The target is a 2EXR domain-containing protein from Purpureocillium lilacinum.

Target sequence: MATFERFPLLPLELRQRVWELTVEPRLVEVRFKLDHDENPDGKPKALHVTSSTPVPATLHTCREARTHGLSMYQRAFTIGAEPRYVWVNYEMDTISVGDTSLSLIDAEKLLIRRLRTERAGIGVFETHTQGDGMSASFMRIG

Starting nanobody, numbered sequentially rather than by an antibody scheme: EVQLVESGGGLVQAGGSLRLSCVASGITLGNNQLAWYRQPPGNERDWVATIYREITGYADSVKGRFTVSRDNAKNTLYLQMNSLEPEDTATYYCWDNRGGIWGQGTLVTVSS

All structures and outcomes here are computed, not measured, with changes in binding reflecting how a structure prediction model rated each variant's interface.

## Trial 1: G57W and G100D

Substituting G57W in CDR2 and G100D in CDR3 made the nanobody less likely to bind, by the model. The two glycines had only grazed the target, Gly57 at its Leu110 and Gly100 at its Arg75. With side chains added, the model could no longer place the binder reliably. Either loop may have needed glycine's small size or flexibility, but the two effects could not be separated. The starting design remained the baseline.

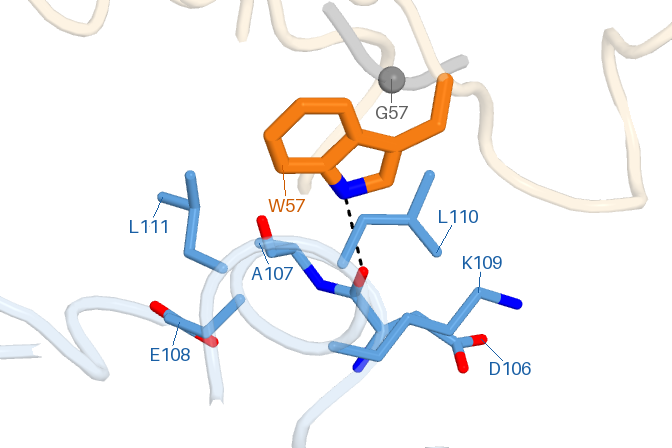
G57W, with the old residue in gray, the new side chain in orange and target residues Asp106 to Leu111 in blue. Only one of the repeated predictions is pictured each time, with dashes for its possible hydrogen bonds; the text counts only contacts that most of the models share.

## Trial 2: Q33F

With Q33F in CDR1, the model judged binding much less likely. The binder's Gln33 had made a backbone hydrogen bond with target Gln74, hydrogen-bonded to target Tyr90, and rested against that tyrosine and target Leu111. The phenylalanine variant gave no trustworthy complex to inspect. A rigid ring with no hydrogen-bonding groups was plausibly a poor match for this partly polar site.

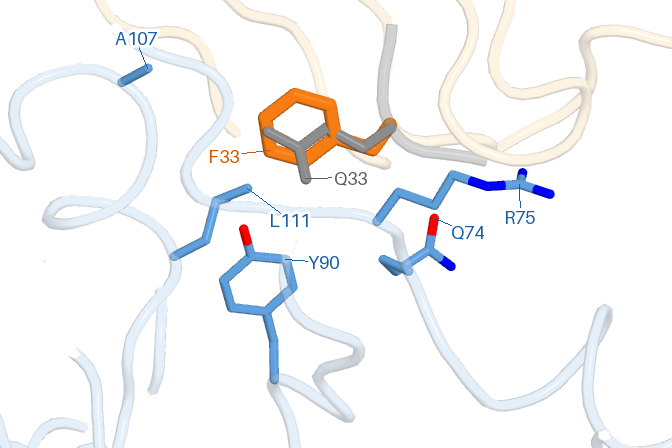
Q33F beside target residues Gln74, Tyr90 and Leu111.

## Trial 3: Q33N

Q33N produced a design that was more likely to bind, according to the model. Asparagine keeps glutamine's amide on a side chain one carbon shorter. Asn33 hydrogen-bonded to and packed against target Gln74, giving up the contacts with target Tyr90 and Leu111.

Other contacts disappeared too, including the salt bridge from binder Glu44 to target Lys45 and the hydrogen bond from binder Tyr52 to target Glu91. The contacts alone therefore did not explain the gain, though a shorter amide may have fitted more easily. Q33N joined the baseline.

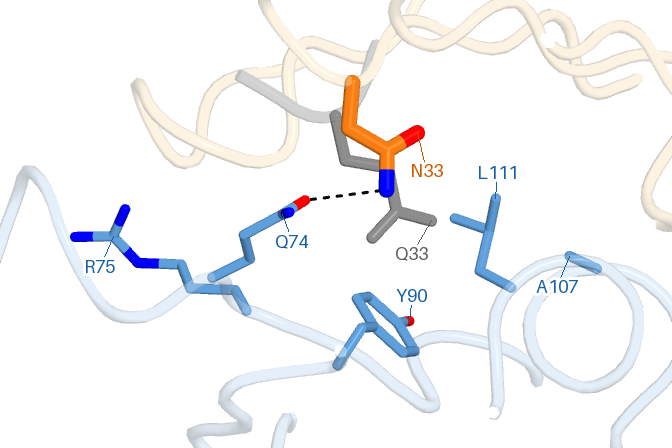
Q33N with target Gln74, Tyr90 and Leu111 nearby.

## Trial 4: R98L

The CDR3 substitution R98L raised the predicted likelihood of binding. Both arginine and leucine made a backbone hydrogen bond to target Arg75. Next door, binder Asn97 gained packing against target Gln74 and Arg75 and a hydrogen bond to the latter's backbone, while binder Arg53 lost its salt bridge with target Glu91.

Removing a positive charge near the target's arginine may have helped the loop settle. The baseline now carried Q33N and R98L.

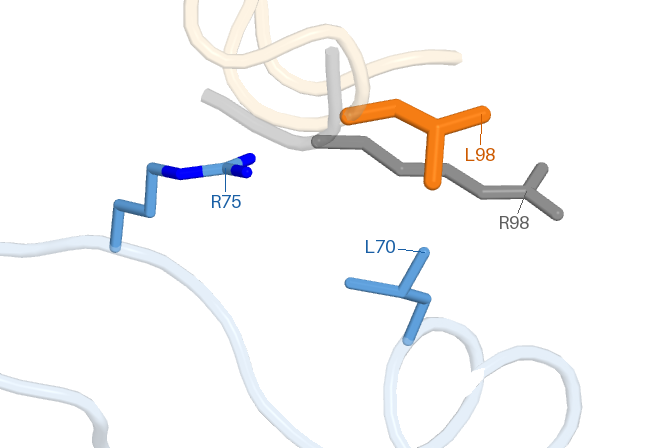
R98L alongside target residues Leu70 and Arg75.

## Trial 5: W95F

After W95F in CDR3, the nanobody was far less likely to bind, by the model. Binder Trp95 had lain against target Arg75 and Thr78, whereas the smaller phenylalanine reached only Thr78. The binder's framework residues Glu44 and Arg45 also lost their hold on target Gly80, and its Asn97 stopped packing against target Gln74. Tryptophan's broad double ring seemed to support the interface well beyond its own contacts.

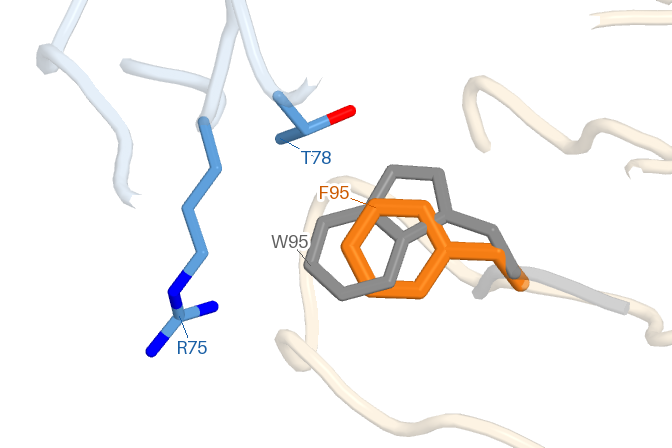
W95F next to target Arg75 and Thr78.

## Trial 6: I55M and W95L

Pairing I55M in CDR2 with W95L in CDR3 sharply lowered the modelled chance of binding. Binder Ile55 had packed against target Leu110, but methionine only brushed target Leu111. Leucine at position 95 kept just a faint contact with target Thr78.

The framework again let go of target Gly80, and a restored salt bridge from binder Arg53 to target Glu91 did not compensate. The resemblance to W95F suggested that losing tryptophan contributed, although methionine's share was unknown.

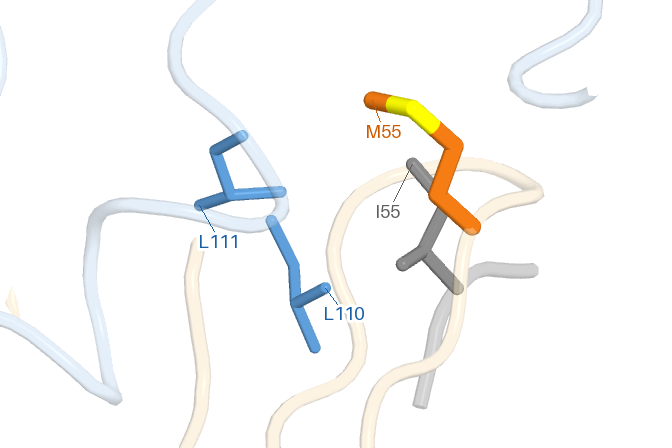
I55M near target Leu110 and Leu111.

## Trial 7: R53D and I55E

Two acidic substitutions in CDR2, R53D and I55E, left the design much less likely to bind in the model's estimate. Position 53 had no stable target contact before or after. At position 55, isoleucine's packing against target Leu110 gave way to a glancing contact with target Gly131. A carboxylate is costly to bury against leucine, which offered a plausible reason, though an effect of Asp53 on the loop could not be excluded.

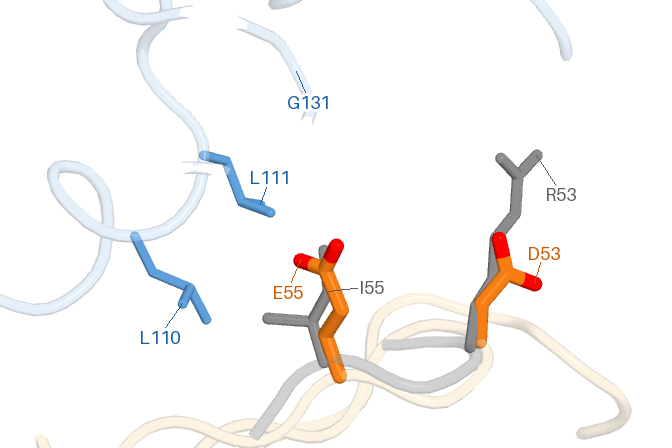
I55E and R53D, shown with target Leu110, Leu111 and Gly131.

## Trial 8: T56N

T56N in CDR2 left the predicted likelihood of binding essentially unchanged. The binder's Thr56 had only skimmed target Leu110, and asparagine made no lasting contact. Exchanging small polar residues at the edge of the interface apparently mattered little, and the baseline kept its threonine.

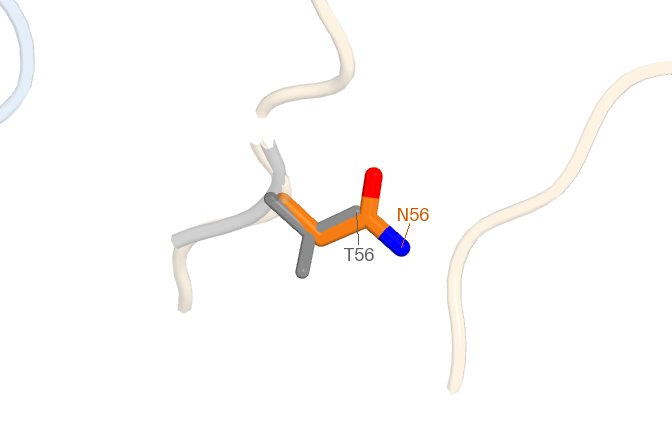
T56N, with no target residue close enough to be drawn.

## Trial 9: N33L

The model rated N33L in CDR1 less likely to bind than the baseline. Leucine is close to asparagine in shape but has no amide, and it traded the hydrogen bond to target Gln74 for packing against target Ala107, Glu108 and Leu111. Meanwhile, the framework contacts with target Gly80 vanished, as did the packing of binder Trp102 against target Thr78. The new nonpolar contacts did not appear to repay those losses.

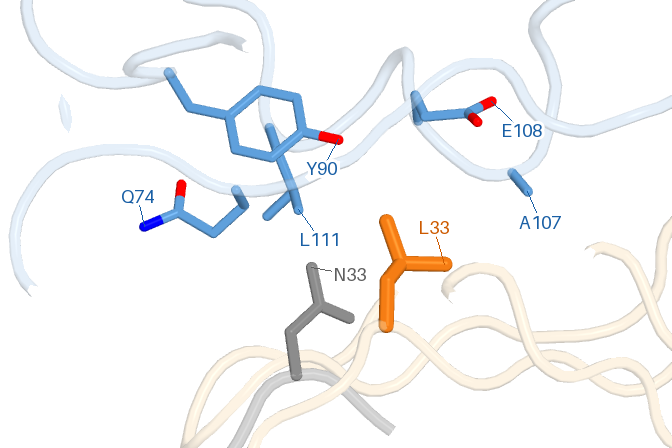
N33L among target residues Gln74, Ala107, Glu108 and Leu111.

## Trial 10: N33H

Binding became far less likely with N33H, by the model. In place of asparagine's hydrogen bond to target Gln74, histidine made a backbone hydrogen bond to that residue, bonded to target Tyr90, and packed against both of them and target Leu111.

However, the whole binder shifted. Its Tyr52 picked up target Tyr90 and Glu91, while its framework lost target Gly80 and its Thr50 lost target Leu110. Accommodating the ring may have enriched one site at the expense of the overall fit.

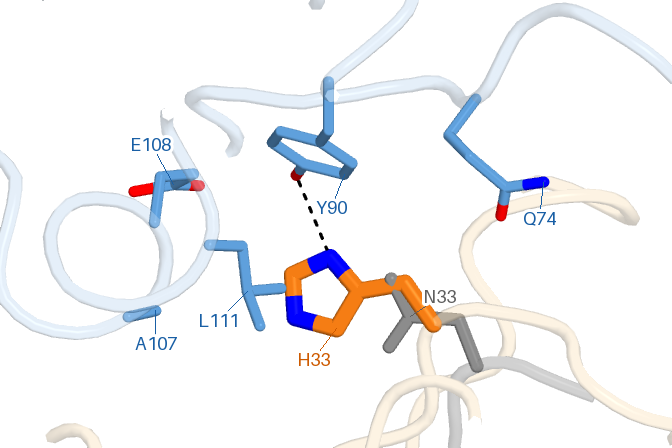
N33H with target residues including Gln74, Tyr90 and Leu111.

## Trial 11: Y52G

Y52G in CDR2 caused a large fall in the predicted chance of binding. Binder Tyr52 had hydrogen-bonded to target Gln74 and leaned against it and target Leu111, while glycine held no steady contact.

Other binder residues found new partners, such as Trp47 with target Leu110, but hydrogen bonds to the backbones of target Gly80 and Arg75 were lost. Removing the ring probably left a gap, and glycine may also have loosened the loop.

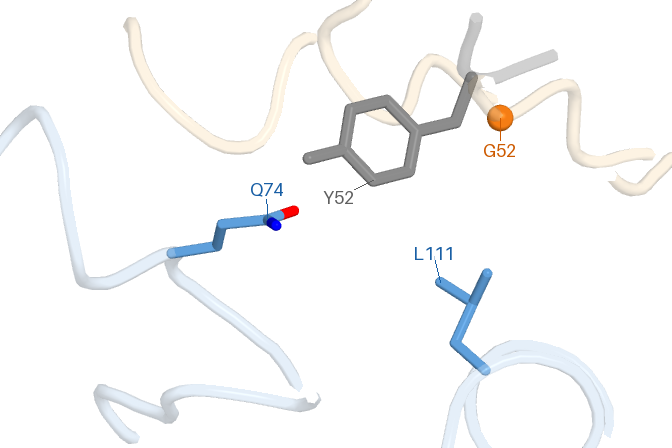
Y52G beside target Gln74 and Leu111.

## Trial 12: N33R

A nanobody carrying N33R was much less likely to bind, according to the model. Where binder Asn33 had formed a hydrogen bond to target Gln74, the arginine variant yielded no dependable arrangement of the two proteins. Its long, charged side chain may have been too much for a site that had preferred asparagine even to glutamine.

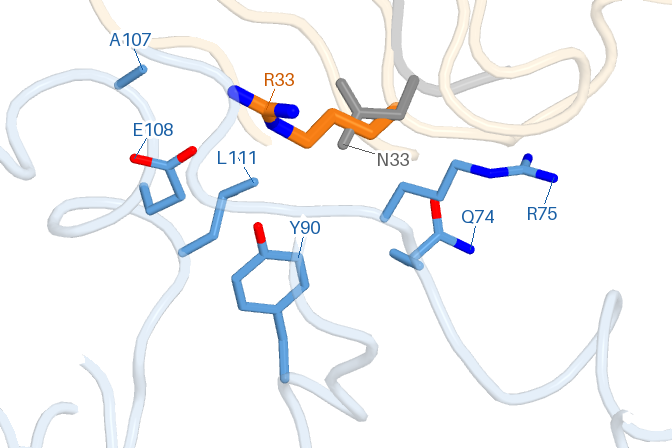
N33R near target Gln74, Arg75, Tyr90 and Glu108.

## Trial 13: N97Q and L98A

Together, N97Q and L98A in CDR3 made binding less likely in the model. Binder Gln97 still packed against target Gln74 and Arg75, and both substituted positions still bonded to that arginine through their own backbones. What disappeared was asparagine's hydrogen bond to the backbone of target Arg75. An extra carbon could have carried the amide out of position, although the smaller side chain at 98 may also have played a part.

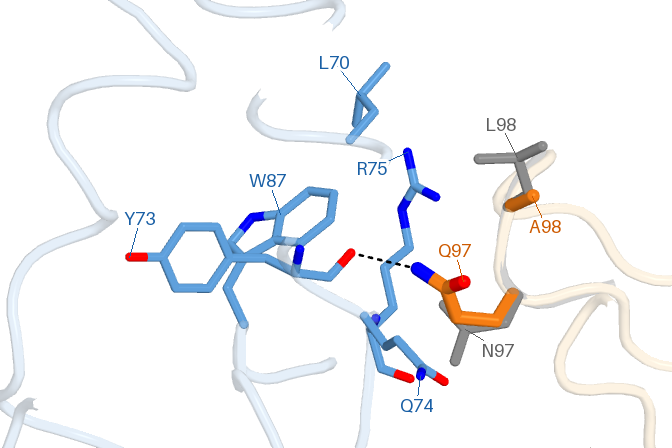
N97Q and L98A with target residues including Leu70, Gln74 and Arg75.

## Trial 14: N33M

For N33M, the computed likelihood of binding dropped steeply. Methionine is longer than asparagine and lacks the amide suited to hydrogen bonding with target Gln74. The model could not settle on a bound position, so no new contacts could be read. The result suggested that flexibility alone did not make a longer side chain acceptable here.

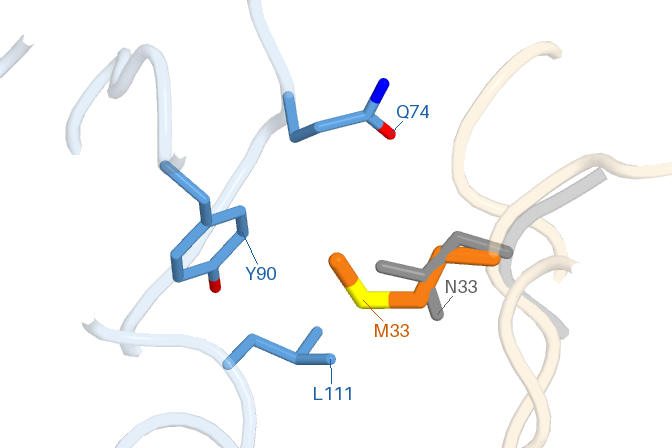
N33M alongside target Gln74, Tyr90 and Leu111.

## Trial 15: N33Q and L98E

Combining the reversion N33Q with L98E in CDR3 gave a design far less likely to bind, by the model. Locally, little changed: binder Gln33 hydrogen-bonded to target Gln74, and binder Glu98 kept the backbone bond to target Arg75 without forming a salt bridge.

The losses lay elsewhere, as binder Arg45, Tyr52 and Trp102 lost interactions with target Gly80, Gln74 and Thr78, respectively. Trial 3 had already favored asparagine over glutamine, but how much the glutamate added to the damage was unresolved.

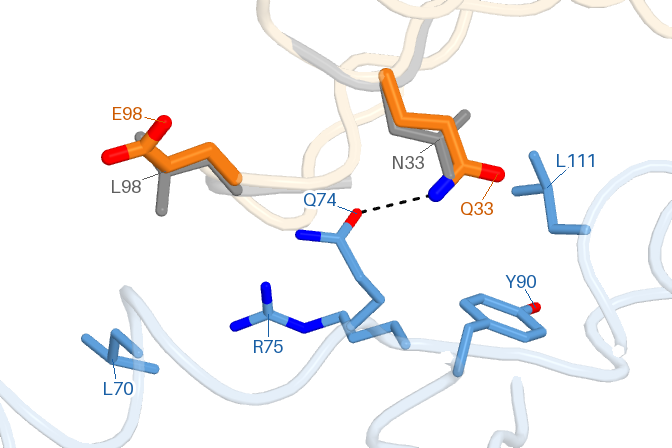
N33Q and L98E, shown with target Leu70, Gln74, Arg75 and Tyr90.

## Trial 16: Y52W and I55F

With Y52W and I55F in CDR2, the model found the nanobody more likely to bind. Binder Trp52 gave up tyrosine's hydrogen bond to target Gln74, but kept the packing against target Gln74 and Leu111 and extended it to target Tyr90. Binder Phe55 covered both target Leu110 and Leu111, where isoleucine had reached only the first. Target Leu110 also gained the binder's Trp47 as a partner while losing its Thr50.

Larger aromatic faces probably buried this hydrophobic patch more fully, though neither substitution was tested alone. Both entered the baseline.

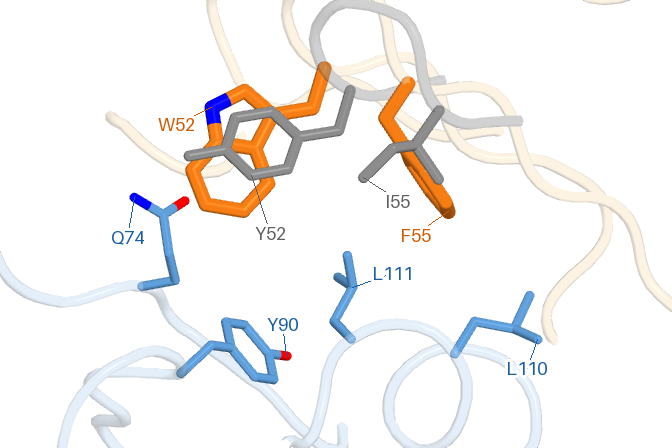
Y52W and I55F beside target Gln74, Tyr90, Leu110 and Leu111.

## Trial 17: Y58H and L98I

Introducing Y58H in CDR2 and L98I in CDR3 reduced the modelled likelihood of binding. Histidine lost the slight contact that binder Tyr58 had with target Leu110. In this baseline, binder Leu98 packed against target Leu70, whereas isoleucine lay against target Gln74 and kept the backbone bond to target Arg75.

Among other rearrangements, binder Asn97 stopped packing against target Gln74, and binder Gly42 lost its hydrogen bond to target Lys45. Isoleucine branches closer to the backbone and may have nudged the loop, but the effect could not be assigned to either substitution. Neither was kept.

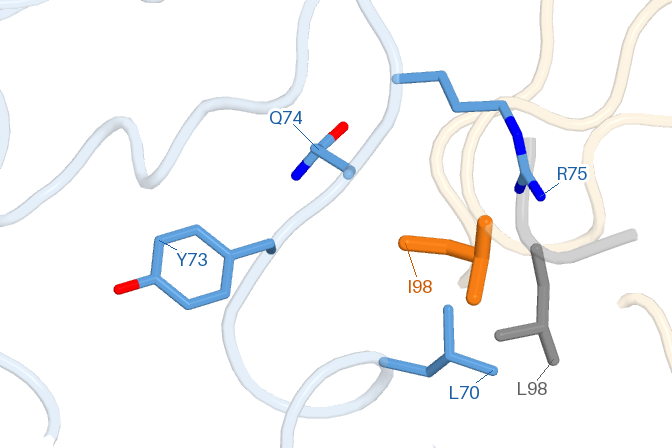
L98I near target Leu70, Tyr73, Gln74 and Arg75.

## The overall best design

The best design came from trial 16 and carried Q33N, Y52W, I55F and R98L. By the model, it was far more likely to bind than the starting nanobody, and its interface was predicted with confidence.

Final sequence: EVQLVESGGGLVQAGGSLRLSCVASGITLGNNNLAWYRQPPGNERDWVATIWREFTGYADSVKGRFTVSRDNAKNTLYLQMNSLEPEDTATYYCWDNLGGIWGQGTLVTVSS

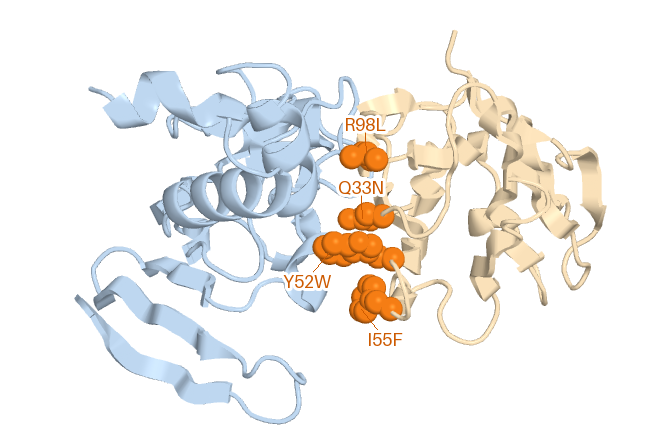
The whole final complex, with the target in pale blue, the binder in pale orange and the side chains that differ from the start as orange spheres.

## What this target wants from a binder

The predictions favor large aromatic side chains over the target's Tyr90 and its helical Leu110 and Leu111. Binder Trp52 and Phe55 filled that role together, with framework Trp47 alongside. At binder position 95, they favor tryptophan, which spanned target Arg75 and Thr78.

Along the target strand bearing Gln74 and Arg75, the preference is for short amides: asparagine at binder position 33 and, less certainly, at 97. Leucine is favored at 98, where the backbone bonded to target Arg75 and the side chain could reach target Leu70.

The binder's framework also carried part of the interface, with Tyr37, Gly42, Glu44, Arg45 and Trp102 engaging target Lys45 and the target loop from Thr78 to Pro83. These positions were never substituted, but contact with target Gly80 was lost in several poorly rated variants and looks worth preserving.

The predictions argue against longer, bulkier or nonpolar residues at binder position 33, a smaller side chain at 95 and removal of the ring at 52. Acidic residues at 55 or 98 and replacement of the glycines at 57 and 100 also look unfavorable, although that evidence came only from paired substitutions.